# Fitting an antibody Fv to a Shouchella WYL domain

A protein surface that mixes aromatic rings with lysines and arginines poses a double problem: a partner must cover nonpolar patches without stranding the charges beside them. The site studied here, on a WYL domain-containing protein from Shouchella, was such a surface, formed largely of β-strands. All structures and effects came from computation, not from experiment.

Target sequence: MMIRLLNRAATEQGRVELIYEAKNKKLTQREVTVYTVTETHVFCYCHLKNAYRAFALDHILSCAWLTNKRGNRSLIG

Starting Fv: VH: QVQLQESGPGLVKPSETLSLTCTVSGGLMSIYLWSWIRQPPGKGLEWIGYIFGRRGTDYNPSLKSRVTISVDTAKNQFSLNLNSVTAADTAVYYCARSDWLDSEYSGHINSMAVWGQGTPVTVSS VL: DIVMTQSPLSLPVTPGEPASMSCRSSQSLVDSDGDTLLDWYLQKPGQSPQLLIYLASNRLSGVSDRFSGSGSGTNFTLKISRVEAEDVGVYYCMQGRQLPYTFGPGTKVDIK

Predicted complex (target, then binder):
Amino acid sequence: MMIRLLNRAATEQGRVELIYEAKNKKLTQREVTVYTVTETHVFCYCHLKNAYRAFALDHILSCAWLTNKRGNRSLIG
Amino acid sequence: QVQLQESGPGLVKPSETLSLTCTVSGGLMSIYLWSWIRQPPGKGLEWIGYIFGRRGTDYNPSLKSRVTISVDTAKNQFSLNLNSVTAADTAVYYCARSDWLDSEYSGHINSMAVWGQGTPVTVSS
Amino acid sequence: DIVMTQSPLSLPVTPGEPASMSCRSSQSLVDSDGDTLLDWYLQKPGQSPQLLIYLASNRLSGVSDRFSGSGSGTNFTLKISRVEAEDVGVYYCMQGRQLPYTFGPGTKVDIK
Repeated sequence: MMIRLLNRAATEQGRVELIYEAKNKKLTQREVTVYTVTETHVFCYCHLKNAYRAFALDHILSCAWLTNKRGNRSLIG
Repeated sequence: QVQLQESGPGLVKPSETLSLTCTVSGGLMSIYLWSWIRQPPGKGLEWIGYIFGRRGTDYNPSLKSRVTISVDTAKNQFSLNLNSVTAADTAVYYCARSDWLDSEYSGHINSMAVWGQGTPVTVSS
Repeated sequence: DIVMTQSPLSLPVTPGEPASMSCRSSQSLVDSDGDTLLDWYLQKPGQSPQLLIYLASNRLSGVSDRFSGSGSGTNFTLKISRVEAEDVGVYYCMQGRQLPYTFGPGTKVDIK
């Protein structure tokens, strides 16, 4: 399910919210534009860092599609 | 082993467009930052800009109005166009790839781990 | 723009002895994840730059363990534990914290 959402986001250049386990095992919320998905990582522009980043798939706890310019969620929960 | 090679004219007339191409030996282009950097004679390094994959670009504001970076994935190439050149644009031009360099849980992809050999460009009448 | 400075600009060295050089940024290079976005590059005579250290202290694979980077915030140090003739060249620091990415002016390392 997560991989399907990320692959669609890569195709559509969609904006996605990630709940991601960062260093120190802190959970963080990241708004990203998805570019490429591999077997192990997703390659994105991270709007929190204003930088391109690679996120390890096994540290993404959840993801959701964002539907507006401000990144508000509109997904069925 | 990835190799980068710059190509293009070594001499460009003032007011014309400088066009350079970097040819990449093998590999995917879509998961790396592809950068151009220049070094005027006897001076330090200046970052020109990058492209992520095929479409995510950022440019040095000092050059932004004149610069375009693009990718041709079919040819494994990325290119630099710099419009309206002057003598101040005389430099050695380098292409570089930023590799994913691990930082615990999320990869740092902004450090330029692989460089071309550089190509000198002179802007002169 | 973040201004990068380096000292000394010229560093004469003796093979076999340690060497140390400094880099300073006009703003903190620490990002929201706590990473310090500072690279060190070496440009040997007649060659293109090569990455030595990323994120202030991490050696790129294949770089000799004689090189070590340290520092956080605005002050950074590159050390060579035992200088070799192949270490000659210009060492540049670069910040990747904020666009545009900017390099320091370089420290030129030469054999005495």

Numbering ran sequentially along each chain, not by an antibody scheme. Binder residues are labelled heavy or light, and all others belong to the target.

In the starting model, heavy CDR-H1 and CDR-H2 lay against target Tyr35, Thr36, Phe43 and Tyr52. CDR-H3 reached Tyr20, His41, Arg53 and Ala54, while CDR-L1 aspartates paired with Lys23, Arg30 and Lys49. Each variant was built on the running best and compared with it.

## 1. Light p.Ser32Arg

Should light p.Ser32Arg be adopted, the prediction ran, the target would be held about equally tightly. This CDR-L1 serine had grazed target Leu48 and Lys49, and arginine brushed only Leu48. Neither made a firm contact, which may explain the indifference. The starting design remained the running best.

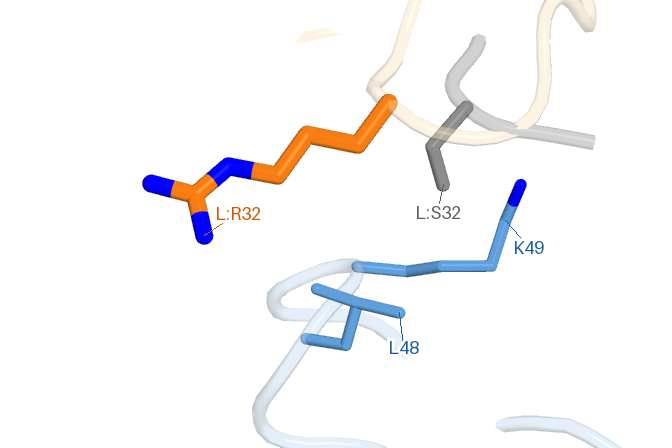
Light p.Ser32Arg near target Leu48 and Lys49, with the old side chain gray, the new one orange and target residues blue. These views use one predicted model apiece and draw its polar contacts as dashes; the description keeps to bonds found in a majority of the models.

## 2. Heavy p.Arg55Met

What heavy p.Arg55Met did, basically, was leave predicted binding about as it was. In CDR-H2, the arginine had rested against target Gln13 and hydrogen-bonded to it. Methionine cannot donate that bond, so the bond may have mattered little, although this variant could not be placed reliably. The swap was not kept.

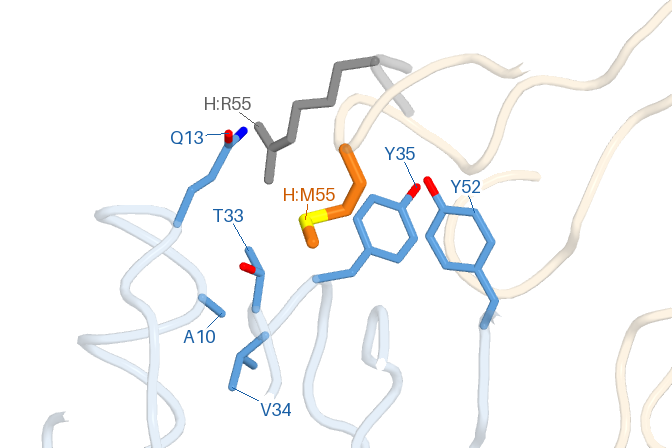
Heavy p.Arg55Met with target Gln13, Tyr35 and Tyr52 among the surrounding residues.

## 3. Heavy p.Asn110Leu

For heavy p.Asn110Leu, the computed binding outlook was strongly positive. The CDR-H3 asparagine had skimmed target Ala51 and Tyr52, and leucine skimmed only Tyr52, so direct contact did not explain the gain.

Elsewhere, heavy Trp100 moved from His41 onto Tyr52 and Arg53, and heavy Glu104 met Asn24. Heavy Ser106 lost a hydrogen bond to Arg53, and heavy Arg55 its packing with Gln13. Replacing an amide with a nonpolar group beside an aromatic ring may have settled the loop differently. This became the running best.

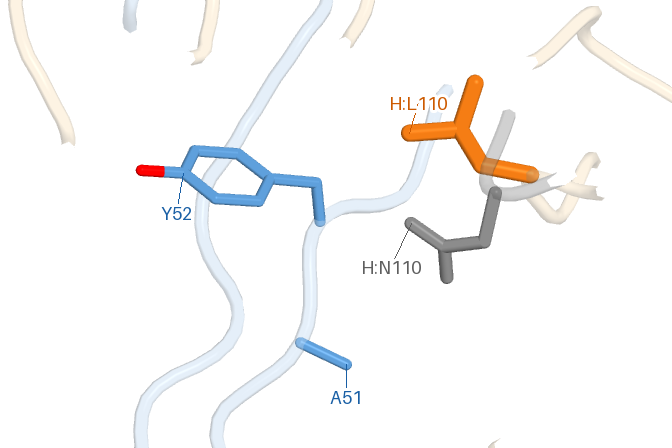
Heavy p.Asn110Leu beside target Ala51 and Tyr52.

## 4. Heavy p.Tyr50Glu and p.Phe52Leu, light p.Ser32Leu

It seemed that heavy p.Tyr50Glu and p.Phe52Leu with light p.Ser32Leu left predicted affinity far lower. Both CDR-H2 rings had leaned on target Tyr52, and heavy Phe52 also on Tyr35. Light Ser32 by now hydrogen-bonded to Lys49.

No dependable model of the complex emerged. Trading rings for a charge and a smaller side chain plausibly spoiled the aromatic cluster, but the lost hydroxyl could also have contributed. The swaps were discarded.

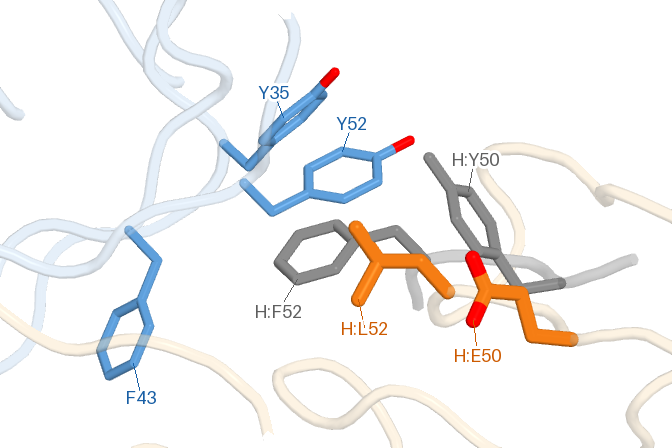
Heavy p.Phe52Leu and p.Tyr50Glu with target Tyr35, Phe43 and Tyr52.

## 5. Light p.Asp31Gln, p.Asp33Trp and p.Leu37Asp

With light p.Asp31Gln, p.Asp33Trp and p.Leu37Asp adopted, the target was expected to be held far more weakly. Light Asp31 had formed salt bridges with target Lys49 and Arg53, and light Asp33 with Arg30 and Lys49. Light Leu37 had just reached Arg53.

The new arrangement was uncertain. Neutral side chains cannot form those bridges, and an aspartate at light 37 apparently did not compensate, though no swap could be blamed individually. None was kept.

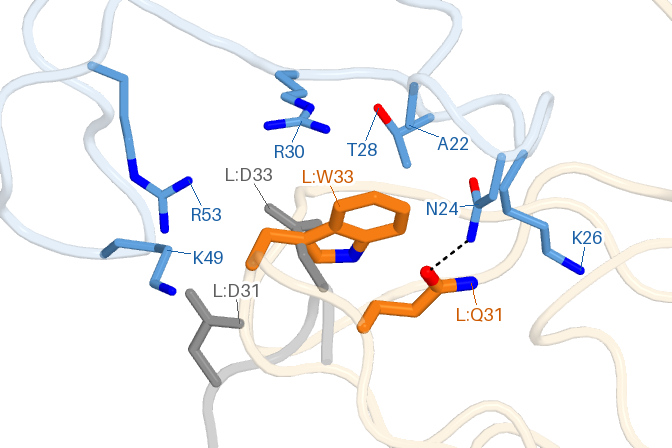
Light p.Asp33Trp and p.Asp31Gln near target Arg30, Lys49 and Arg53.

## 6. Heavy p.Asp102Gly

What heavy p.Asp102Gly did was sharply reduce predicted binding. This CDR-H3 aspartate had formed a salt bridge with Lys23 in a target loop. Glycine removes the charge and loosens the backbone, and either could have been costly; the modelled pose was too doubtful to tell. The aspartate stayed.

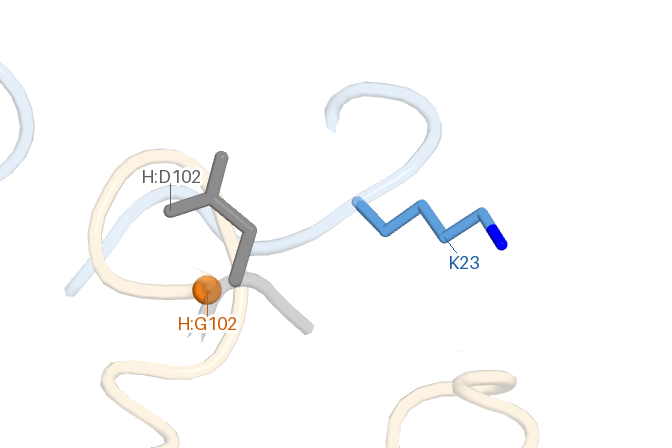
Heavy p.Asp102Gly opposite target Lys23.

## 7. Heavy p.Ser30Pro, p.Gly107Gln and p.Leu110Val

The computed outlook for heavy p.Ser30Pro, p.Gly107Gln and p.Leu110Val was strongly negative. The old contacts were all faint: heavy Ser30 with target Thr36, heavy Gly107 with Tyr20, Ala54 and Phe55, and heavy Leu110 with Tyr52.

The variant found no trustworthy placement. Glutamine may have crowded a spot suited to glycine, proline may have strained CDR-H1, or valine may have been too short. The running best stood.

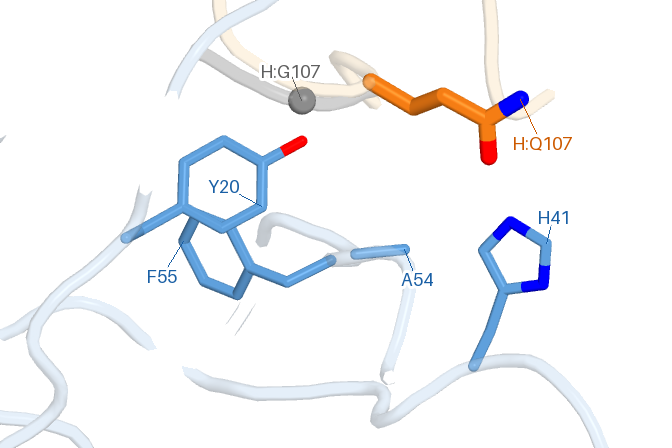
Heavy p.Gly107Gln laid onto the earlier design's pose, with target Tyr20, His41, Ala54 and Phe55.

## 8. Heavy p.Phe52Tyr, p.Asp102Glu and p.Ser106Ala

It appeared that heavy p.Phe52Tyr, p.Asp102Glu and p.Ser106Ala left modelled affinity much lower. Tyrosine kept the contacts with target Tyr35 and Tyr52, and glutamate kept the Lys23 bridge while also lying against that lysine. Alanine, like serine, only grazed the region around Arg53.

Heavy Arg55 gained a hydrogen bond to Gln13, while heavy His108 lost one to His41 and heavy Glu104 left Asn24. These modest shifts did not account for so large a drop. The variant was set aside.

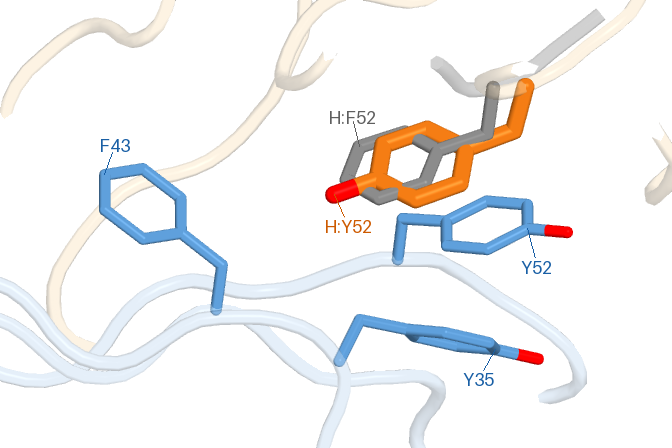
Heavy p.Phe52Tyr among target Tyr35, Phe43 and Tyr52.

## 9. Heavy p.Ser98Ala and p.His108Asp

Should heavy p.Ser98Ala and p.His108Asp be adopted, the model indicated, the target would be held more tightly. Heavy 98 made no lasting target contact as either residue. At heavy 108, aspartate kept the backbone-to-backbone hydrogen bond with Ala54 but lost histidine's packing there and its bond to His41.

Heavy Glu104 also left Asn24, and light Asp33 lost its packing with Lys49, so the contacts did not explain the improvement. Added negative charge near a basic surface, or a better-seated CDR-H3, might have. Both swaps entered the running best.

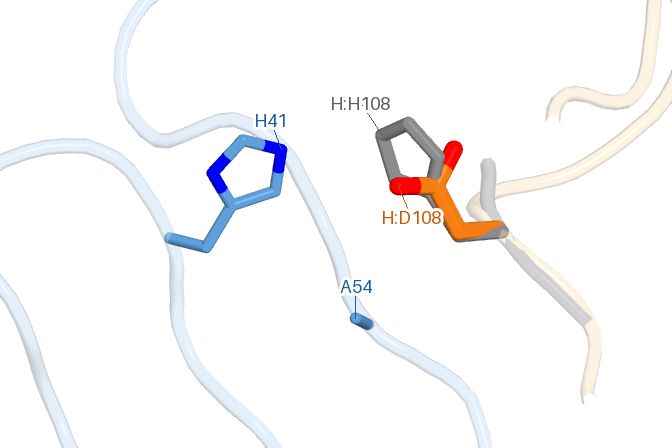
Heavy p.His108Asp beside target His41 and Ala54.

## 10. Heavy p.Ile31Tyr

Basically, heavy p.Ile31Tyr cut predicted binding by a large margin. Both side chains at this CDR-H1 position sat against target Thr36 and Phe43, but with tyrosine, heavy Arg55 lost its contact with Tyr35. The larger, more polar ring perhaps fitted less well and disturbed its neighbours. Isoleucine was retained.

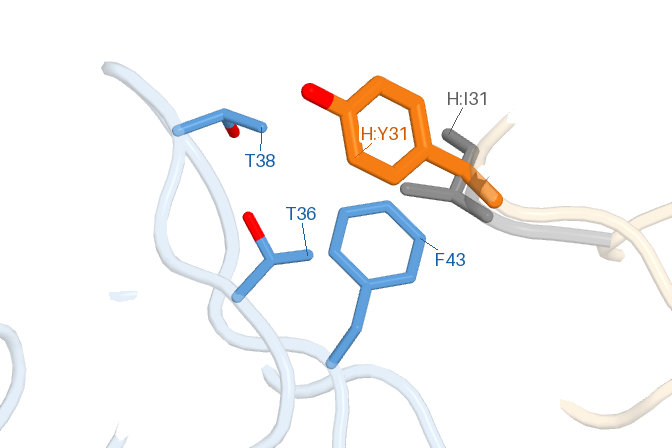
Heavy p.Ile31Tyr with target Thr36, Thr38 and Phe43.

## 11. Heavy p.Leu110Phe, light p.Ser32Arg and p.Leu37Phe

For heavy p.Leu110Phe with light p.Ser32Arg and p.Leu37Phe, the predicted outlook was positive. Where leucine had only skimmed target Tyr52, heavy Phe110 nestled against Phe43, Tyr52 and Arg53. Light Phe37 turned a faint touch on Arg53 into packing, while light Arg32 gave up the hydrogen bond to Lys49.

Heavy Phe52 reached Phe43, heavy Trp100 returned from Tyr52 and Arg53 to His41, and the heavy Ser30 backbone bonded to Thr36. Light Asp31 lost its Arg53 bridge. Rings suit both aromatic neighbours and arginine's flat guanidinium, making the phenylalanines plausible contributors, though neither was tested alone. All three swaps were carried forward.

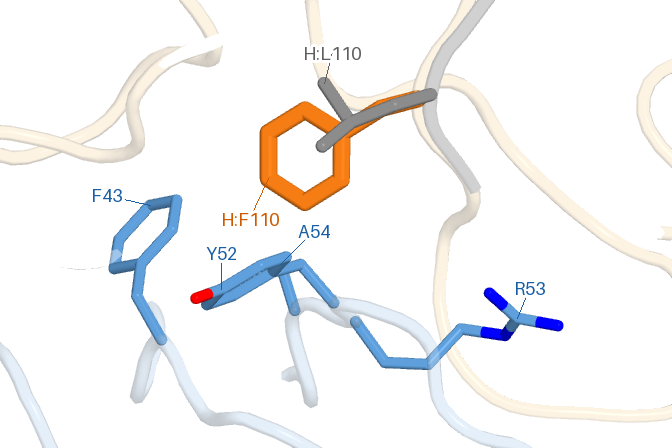
Heavy p.Leu110Phe with target Phe43, Tyr52, Arg53 and Ala54.

## 12. Heavy p.Ile31Tyr and p.Arg55Val

It seemed that heavy p.Ile31Tyr with p.Arg55Val left predicted affinity lower. Tyrosine added target Thr38 to the Thr36 and Phe43 contacts, but the heavy Ser30 backbone bond to Thr36 vanished. Valine did not maintain arginine's contacts with Gln13 and Tyr35. As in variant 10, tyrosine may have fitted poorly, although the valine's share was unknown. Neither swap was kept.

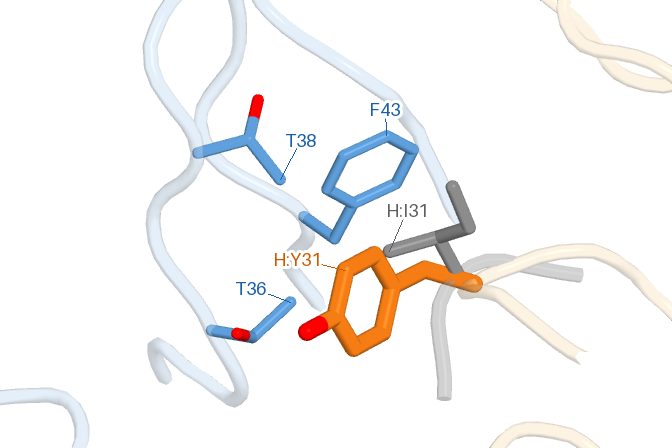
Heavy p.Ile31Tyr against target Thr36, Thr38 and Phe43.

## 13. Heavy p.Thr57Trp and p.Ile109Trp, light p.Asp33Trp

With heavy p.Thr57Trp and p.Ile109Trp and light p.Asp33Trp in place, the target was predicted to be held much more weakly. The heavy-chain tryptophans merely repeated the old contacts, a faint one from heavy 57 to target Tyr52 and packing from heavy 109 to Arg53. Light Trp33 spread over Thr28, Arg30, Leu48 and Lys49, at the cost of aspartate's salt bridges.

The backbones of heavy Gly107 and Asp108 gained bonds to Arg53, but heavy Ser30 lost its bond to Thr36. Bulk was probably a poor substitute for charge pairing, though the swaps were not separated. The running best was unchanged.

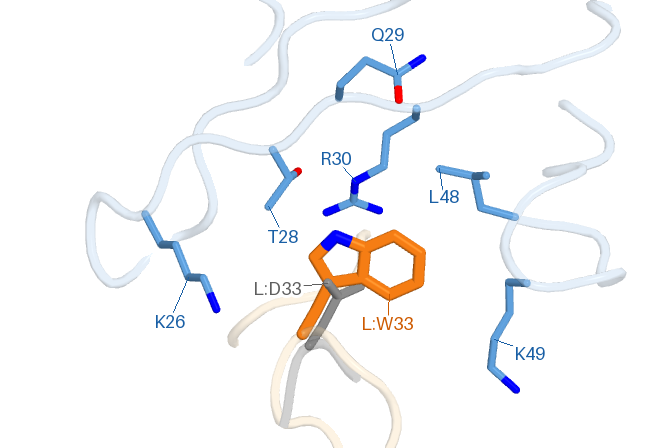
Light p.Asp33Trp with target Thr28, Arg30, Leu48 and Lys49.

## 14. Heavy p.Asp102Glu and p.Tyr105Asn, light p.Arg32Ser

What heavy p.Asp102Glu and p.Tyr105Asn with light p.Arg32Ser did was boost predicted binding. Glutamate preserved the salt bridge to target Lys23, while packing against that lysine passed from heavy 102 to heavy Glu104, which lost its packing with Asn24. Heavy Tyr105 had only brushed Ala22 and Asn24, whereas asparagine hydrogen-bonded to Asn24. The restored light Ser32 bonded to Lys49 again.

Small polar groups seemed to suit these edges, though the credit could not be divided. Glutamate had also appeared in variant 8, so it did not decide the outcome by itself. This became the running best.

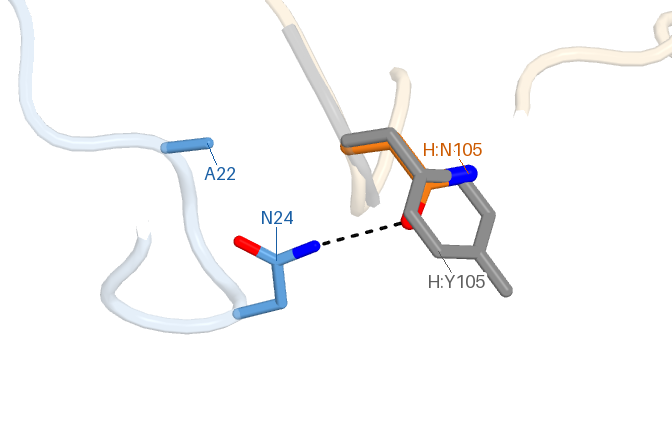
Heavy p.Tyr105Asn beside target Ala22 and Asn24.

## 15. Heavy p.Gly56Thr and p.Glu104Thr, light p.Asp33Pro

The modelled outlook for heavy p.Gly56Thr and p.Glu104Thr with light p.Asp33Pro was strongly negative. Heavy Thr56 hydrogen-bonded to target Tyr52, which glycine had only grazed. Heavy Thr104 kept the backbone bonds to Lys23 and Asn24 but no longer lay along Lys23. Light Pro33 rested against Lys49, without aspartate's bridges to it and Arg30.

Light Asp31 switched from Lys49 to Arg53, and the heavy Ser30 bond to Thr36 and heavy Phe52 contact with Phe43 disappeared. Leaving Lys49 without an acidic partner was one plausible cause. The swaps were dropped.

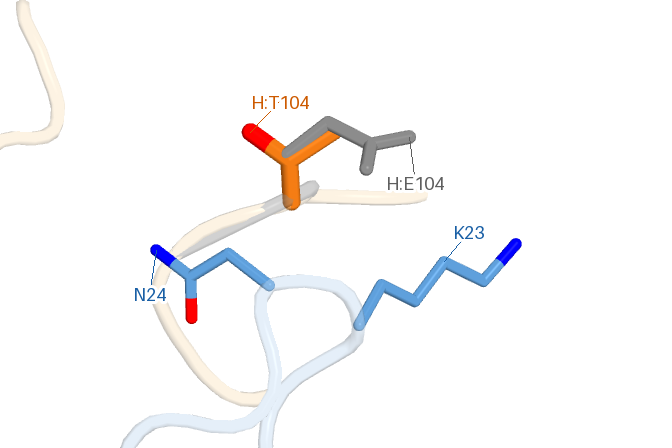
Heavy p.Glu104Thr beside target Lys23 and Asn24.

## The best design

Variant 14 was the best overall, with a confidently modelled interface and predicted binding far above that of the start. It carried heavy p.Ser98Ala, p.Asp102Glu, p.Tyr105Asn, p.His108Asp and p.Asn110Phe, plus light p.Leu37Phe.

Final Fv: VH: QVQLQESGPGLVKPSETLSLTCTVSGGLMSIYLWSWIRQPPGKGLEWIGYIFGRRGTDYNPSLKSRVTISVDTAKNQFSLNLNSVTAADTAVYYCARADWLESENSGDIFSMAVWGQGTPVTVSS VL: DIVMTQSPLSLPVTPGEPASMSCRSSQSLVDSDGDTFLDWYLQKPGQSPQLLIYLASNRLSGVSDRFSGSGSGTNFTLKISRVEAEDVGVYYCMQGRQLPYTFGPGTKVDIK

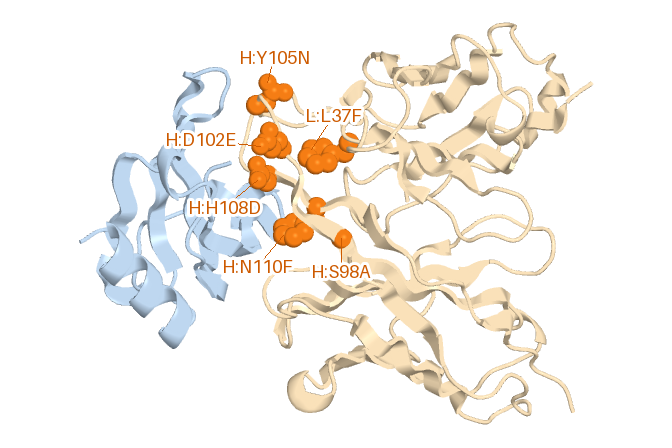
The whole final complex, with the target pale blue, the binder pale orange and side chains that differ from the start as orange spheres.

## What this target wants from a binder

The predictions favored a nonpolar centre over target Tyr35, Phe43, Tyr52 and Arg53. Heavy Tyr50, Phe52, Trp100 and Phe110 and light Phe37 supplied rings, supported by heavy Ile31, Leu33 and Ile109. The clearest single gain came from replacing asparagine with a hydrophobic side chain at heavy 110.

Around that centre, they favored acids facing basic residues: heavy 102 opposite Lys23, light Asp31 opposite Lys49, and light Asp33 opposite Arg30 and Lys49. Heavy Asn105 and light Ser32 added hydrogen bonds at the edges. The backbones of heavy 104 and 108 tied CDR-H3 to the Lys23–Asn24 loop and to Ala54, and in the final model heavy Asp108 also bonded to His41.

The predictions disfavored glycine at heavy 102 and tyrosine at heavy 31, each tested alone. On evidence from combined swaps only, they also argued against removing the light Asp33 charge, stripping the CDR-H2 rings, enlarging heavy Gly107, or adding tryptophans at the expense of salt bridges.